# Mutating a minibinder against plant POP5

This site on POP5, a protein subunit of ribonuclease P/MRP from flowering plants (Mesangiospermae), posed a problem of mixed chemistry. Its helices and strands presented nonpolar side chains among polar and charged groups, so a binder had to cover oily surface without stranding hydrogen-bonding groups away from water.

Target sequence: MVGFKNRYMIMEVFLDPNRDLAVDDPIIITQFNVSKAIKDSILVNFGECGLASSFGSFQVKYVNPITKLCIIRASREEYQKVWSAITMVKSIGHCPVLFNLLDLSGSIRACRNAALKCDKAKFEQYKLVVGDRLTDDINNQMQNCLERIKILEH

Starting 66-residue minibinder: QESLILAQVATALKLFGPKKAAEYIRIMLRFLRKYPYFSSEEAKRRVIRKLEEALREVEELLEEEQ

Here is the predicted structure of the unmutated complex.
């Protein structure tokens, strides 16, 4: 019943391609930072009335700091506003970013299945780019992220 | 994949109008031309071509609004 009134957006985040990510760079793609960026974008693009009507109607359910995959839940009635606000986010933590929608579903089960597929595919590409720099710590973090997807609830 | 990209542009055009939609497309092109994680160069070229076509269409709408 709750799932019939929700939309789950699987988003990927691109960071500025000219920015060399050093080993010591802070993690900027977090659940808190993404949620704040969306809220701020709603305010800028739709005003205080638009933010009030969408308040509590969206939630960042998942953020993978390795693959930069995010899952955002919004109500069926507000998801287009939330989606448009996400696409208008230009930066997080002074880093230029671009959000791109990979999947849209109406159920948490479909969302979990799609997100697992996306994150596994993105991690394979990540491994190709980093090559020998891939550590056991990163592999363990990625496994933990995949387990978090499997237990996502409404 | 390519259909979701066009849907995002269409949504931006519907909700924000052609000026902001064109800005959005230009930002997408800036990031995607340099994105290293495309599955193939052919996939990259297809996405870039679709976005360039969308930008031309949106820019024509801006000219008609004037």
């Amino acid at each position: 019943m709750v799932g019939f009134k929700n939309r789950y957006m699987i988003m990927e985040v691109f960071l500025d391609p000219n920015r060399d990510l050093a080993v010591d760079d802070p993690i900027i793609i977090t659940q808190f930072n993404v949620s704040k960026a969306i809220k701020d974008s709603i305010l800028v693009n739709f005003g205080e009335c638009g933010l009030a009507s969408s308040f509590g109607s969206f939630q960042v359910k998942y953020v993978n700091p390795i693959t930069k995959l995010c899952i955002i839940r919004a109500s069926r009635e507000e998801y287009q506003k939330v989606w448009s606000a996400i696409t208008m986010v230009k930066s997080i933590g002074h880093c230029p970013v671009l959000f791109n929608l990979l999947d849209l579903s109406g159920s948490i089960r479909a969302c979990r299945n799609a997100a697992l597929k996306c994150d596994k595919a993105k991690f394979e590409q990540y491994k190709l780019v980093v090559g020998d720099r891939l550590t056991d710590d990163i592999n363990n973090q990625m496994q933990n992220c995949l387990e978090r997807i499997k237990i996502l609830e409404h | 994949q390519e259909s979701l990209i066009l849907a995002q542009v269409a949504t931006a055009l519907k909700l924000f109008g052609p000026k902001k939609a064109a800005e959005y497309i230009r930002i997408m092109l800036r990031f995607l031309r340099k994105y290293p994680y495309f599955s193939s160069e052919e996939a990259k070229r297809r996405v870039i071509r679709k976005l360039e076509e969308a930008l031309r269409e949106v820019e024509e709408l801006l000219e008609e609004e004037q």

All structures and binding outcomes here came from a structure prediction model, and none was measured experimentally. Each design mutated the baseline, the best sequence up to that point, and was compared with it. The first baseline was the starting binder, which the model could not place on the target with confidence.

## Y37V

Y37V left predicted binding essentially unchanged and was not kept. Neither tyrosine nor the smaller valine at this binder loop position gave a reliable pose, so there were no contacts to compare.

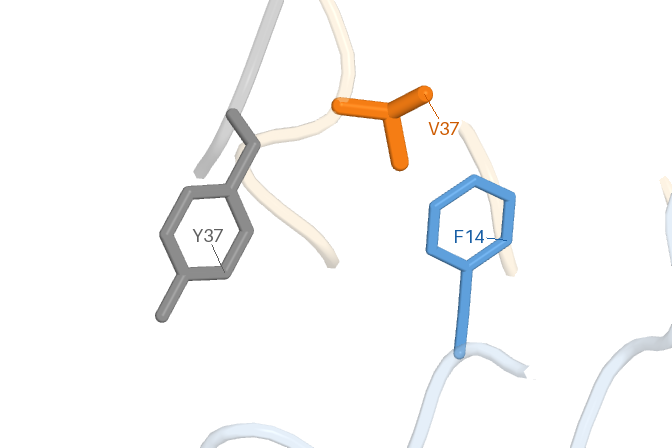
Y37V near target F14, with the old binder laid onto the new pose; in the close-ups the old side chain is gray, the new one orange and target residues blue. Here and below, any dashes link polar atoms that lie close in one sampled model; the text follows the consensus of the predictions, so the two can differ.

## Q8T/Y37F

Q8T/Y37F ranked worse and was dropped. It shortened a polar side chain in binder helix 1 and removed the loop tyrosine's hydroxyl. Placement remained uncertain, and neither mutation could be blamed individually.

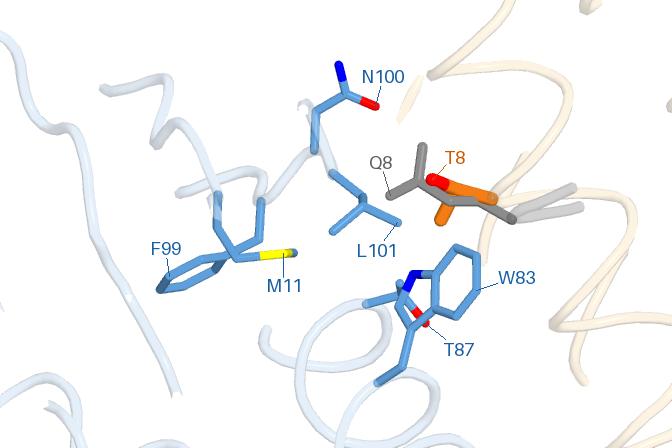
Q8T with target M11, W83, T87, F99, N100 and L101.

## F16W/F31I

F16W/F31I came out behind in the prediction. An aromatic in binder helix 1 grew, and one in helix 2 became a branched aliphatic. With the pose still unsettled, no contacts explained the decline, and the starting binder remained the baseline.

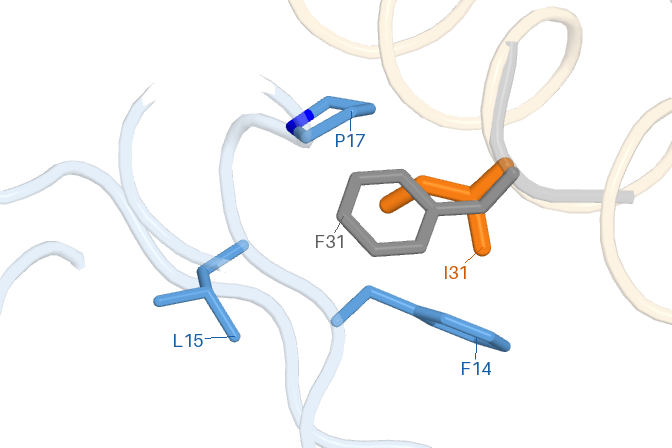
F31I near target F14, L15 and P17, with the old binder laid onto the new pose.

## T11L

T11L greatly improved predicted binding and became the baseline. The binder now docked confidently, with L11 in helix 1 resting against target Q80, W83 and S84. Leucine probably supplied nonpolar surface that reached the tryptophan ring. It also favors helices more than the β-branched threonine does.

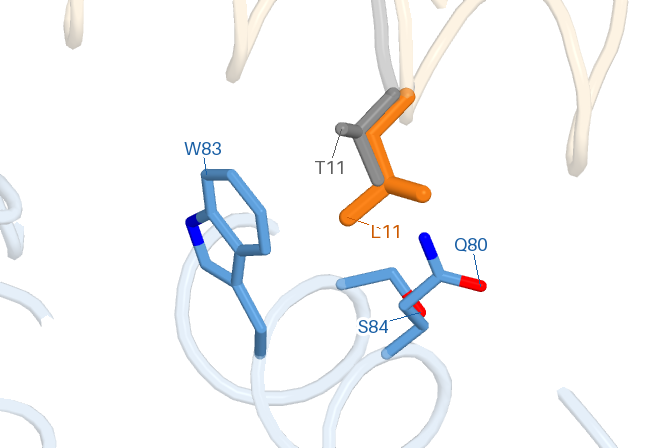
T11L with target Q80, W83 and S84.

## L11V

L11V ranked far lower, so leucine stayed. The confident pose, including this residue's packing on target Q80, W83 and S84, disappeared. Valine is nonpolar but shaped like threonine, which suggested that the position needed leucine's reach or helix preference as well as hydrophobicity.

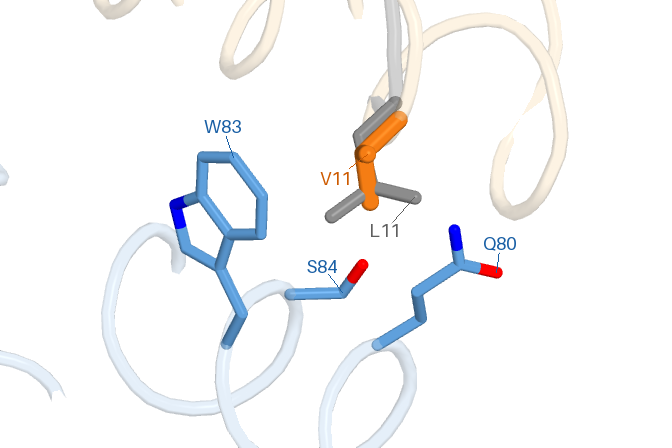
L11V with target Q80, W83 and S84.

## M28Q/L32P

M28Q/L32P was expected to hurt binding badly and was discarded. In binder helix 2, M28 had contacted target L98 and L32 had contacted target F14, whereas the mutant had no dependable pose. Glutamine added polarity at a nonpolar contact and proline may have disrupted the helix, but their effects were not separated.

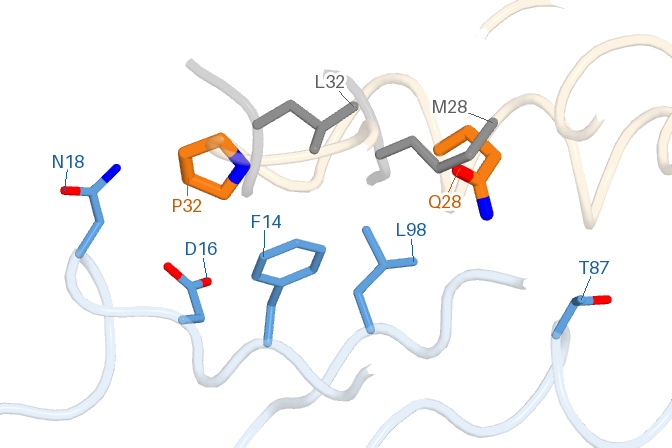
M28Q/L32P with target F14, D16, N18, T87 and L98.

## Q8L

Q8L came out far behind in the prediction and was not retained. Binder Q8 had hydrogen-bonded to target W83, N100 and the L101 backbone, while packing against W83, T87 and L101. Leucine's side chain could make no such bonds, and confident docking was lost. The amide therefore seemed to help fix the binder's position.

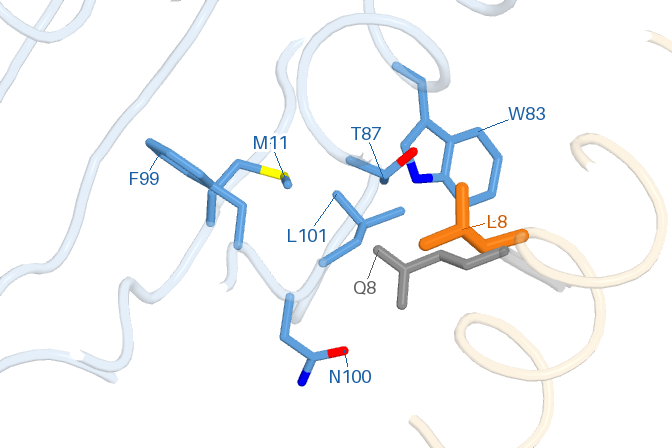
Q8L with target M11, W83, T87, F99, N100 and L101.

## F31Q

F31Q sharply reduced predicted binding, leaving the baseline in place. Binder F31 had lain across target F14, L15, D16, P96, V97 and L98, a mostly nonpolar patch of strands. With glutamine the pose became uncertain, probably because a flexible amide could not cover that surface as a broad ring did.

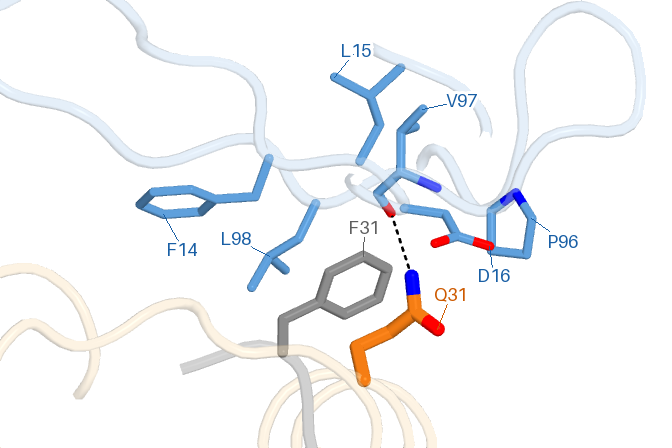
F31Q with target F14, L15, D16, P96, V97 and L98.

## Q8F

Q8F ranked lower and was set aside. Binder F8 packed on target W83, S84, T87 and M88 but lacked glutamine's hydrogen bonds. Binder Y35 and Y37 gained contacts with target P17 and F14, respectively, while binder A7 left target W83, L11 left S84 and F31 left L15. Aromatic packing apparently preserved a pose without making up for the polar bonds.

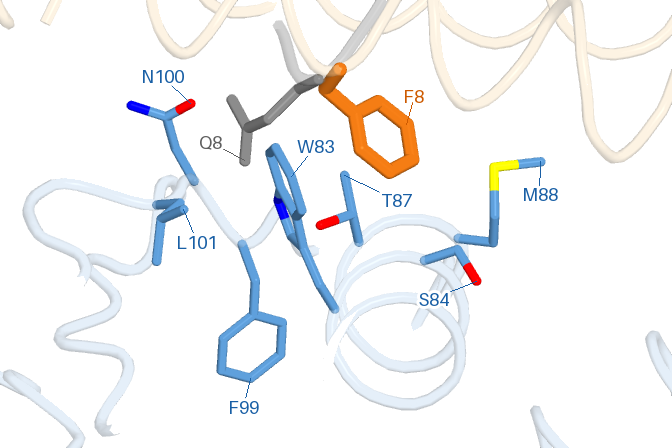
Q8F with target W83, S84, T87, M88, F99, N100 and L101.

## L4P/L11F

L4P/L11F ranked much worse and was dropped. Binder L4 had covered target L101 and L102, and binder L11 the patch around target W83; now no pose was reliable. Proline may have distorted helix 1, or phenylalanine may have been too bulky, but the pairing left the cause open.

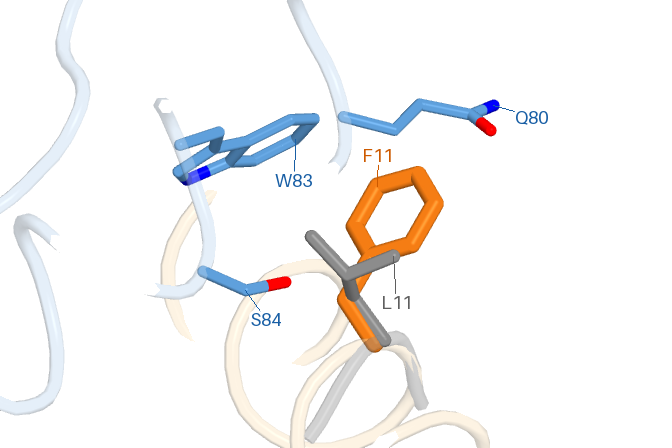
L11F with target Q80, W83 and S84.

## M28K

M28K was expected to hurt considerably and was not kept. Binder K28 retained the contact with target L98 and added a hydrogen bond to N100, and binder Y35 reached target P17. However, binder Q8 lost its bonds to target W83 and the L101 backbone, and binder Y37 left target Q125. A charge beside nonpolar surface, together with the disturbance of Q8, plausibly outweighed the gains.

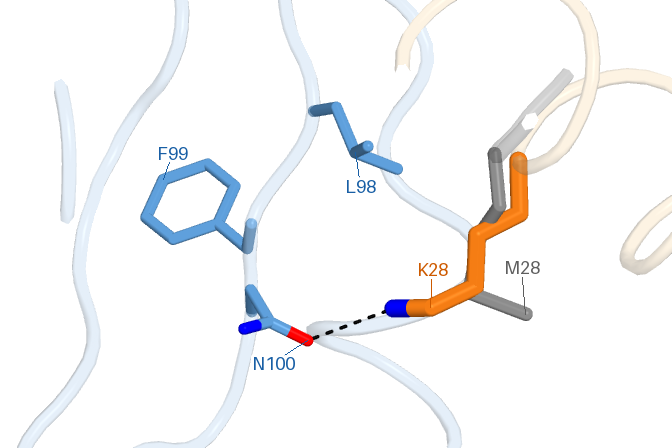
M28K with target L98, F99 and N100.

## S3E/K34A

S3E/K34A came out ahead in the prediction, and both mutations entered the baseline. Binder position 3 made no lasting target contact before or after, and A34 in helix 2 touched target P17 as lysine had. Binder Y35 gained packing on P17 and a hydrogen bond to the target L15 backbone, while binder Y37 lost target Q125 and V129. Alanine may have made room for Y35, or glutamate may have steadied the start of helix 1, but neither was tested alone.

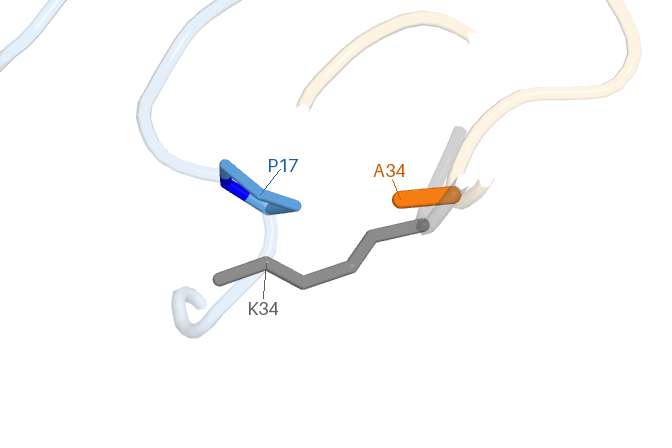
K34A with target P17.

## Y24Q

Y24Q reduced predicted binding and was discarded. In binder helix 2, Y24 had packed against target T87 and M88. Glutamine kept the M88 contact and hydrogen-bonded to target K90 and the T87 backbone, but binder Q8 lost its bond to target N100 and its hold on L101. The new bonds seemed a poor exchange for the ring's packing and the Q8 contacts.

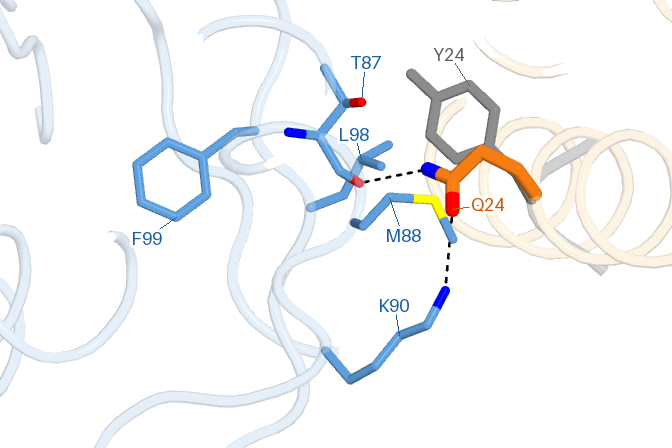
Y24Q with target T87, M88, K90, L98 and F99.

## F31M/Y37H

F31M/Y37H ranked far worse, and the baseline stood. Binder F31 had covered its strand patch and target P17, while binder Y37 had packed on target E12 and F14 and hydrogen-bonded to N100. The mutant could not be placed confidently. This agreed with a need for the ring at position 31, although histidine may also have contributed.

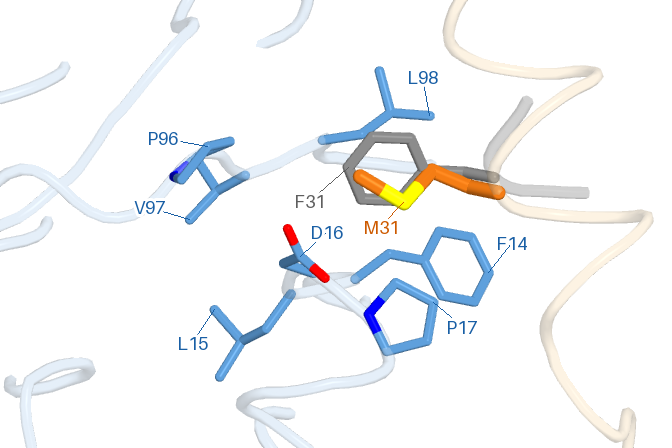
F31M with target F14, L15, D16, P17, P96, V97 and L98.

## L15M

L15M ranked higher and became the baseline. Binder L15, in helix 1, had only grazed target F46, Q80 and S84, whereas methionine settled against F46 and S84. Binder K20 also gained target M88, and binder Q8 lost its packing on target T87. The longer, unbranched side chain probably closed a gap that leucine had left.

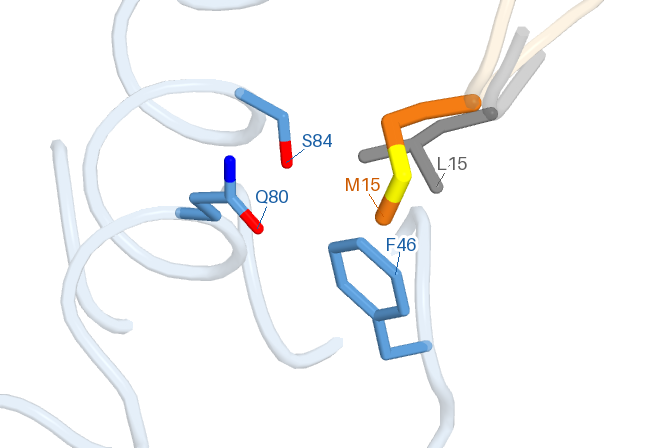
L15M with target F46, Q80 and S84.

## Q1M/Y24Q

Q1M/Y24Q came out behind in the prediction and was dropped. Binder Q1 had no persistent target contact, and methionine merely brushed target E12, F14 and N100. Binder Q24 again traded packing on target T87 for bonds to its backbone and to K90. Binder Y37 gained a backbone hydrogen bond to target Q125 and packing on V129, but binder Y35 lost target L15 and P17. The earlier Y24Q result made that mutation the likelier cause.

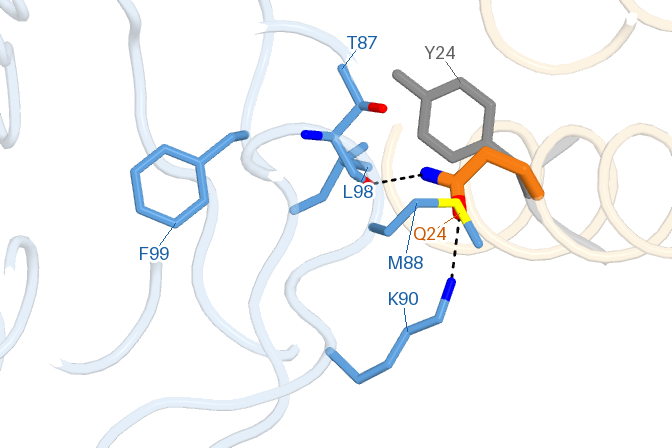
Y24Q with target T87, M88, K90, L98 and F99.

## L32M

With L32M, predicted binding was about the same, and leucine was retained. Binder L32 had packed on target F14, while methionine made no consistent target contact. That contact thus appeared dispensable, perhaps because binder F31 and Y35 also covered F14.

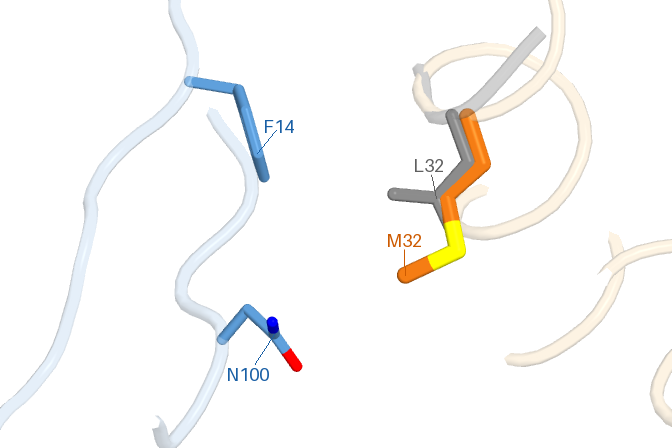
L32M with target F14 and N100.

## The resulting binder

The best design carried S3E/T11L/L15M/K34A. It ranked far better than the starting binder and had a confidently predicted interface.

Final sequence: QEELILAQVALALKMFGPKKAAEYIRIMLRFLRAYPYFSSEEAKRRVIRKLEEALREVEELLEEEQ

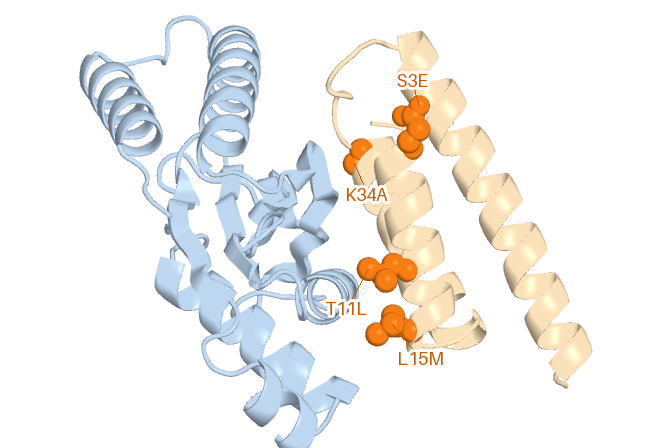
The whole final complex, with the target pale blue, the binder pale orange and side chains that differ from the start as orange spheres.

## What the target wants from a binder

Against the target's helices, the predictions favored nonpolar side chains with enough reach: binder L11 on target W83 and S84, and binder M15 on target F46 and S84. They favored glutamine at binder position 8, hydrogen-bonded to target N100 and the L101 backbone. Aromatic rings were preferred at binder position 31, over the target strands around F14 and L98, and at position 24, against target T87. Methionine was preferred to lysine at binder position 28, beside target L98.

Other modelled contacts were not tested in isolation, including binder L4 on target L101 and L102, binder F16 on target N45, F46, S84 and M88, and binder Y35 on target F14, L15 and P17. S3E/K34A was favored as a pair, and binder position 32 tolerated methionine.

The predictions disfavored short β-branched residues at binder position 11, nonpolar replacements for Q8, and glutamine in place of Y24 or F31. Both designs that put proline into a helix ranked far lower, though each carried another mutation. New hydrogen bonds were not expected to help when they came at the cost of established packing or the bonds made by binder Q8.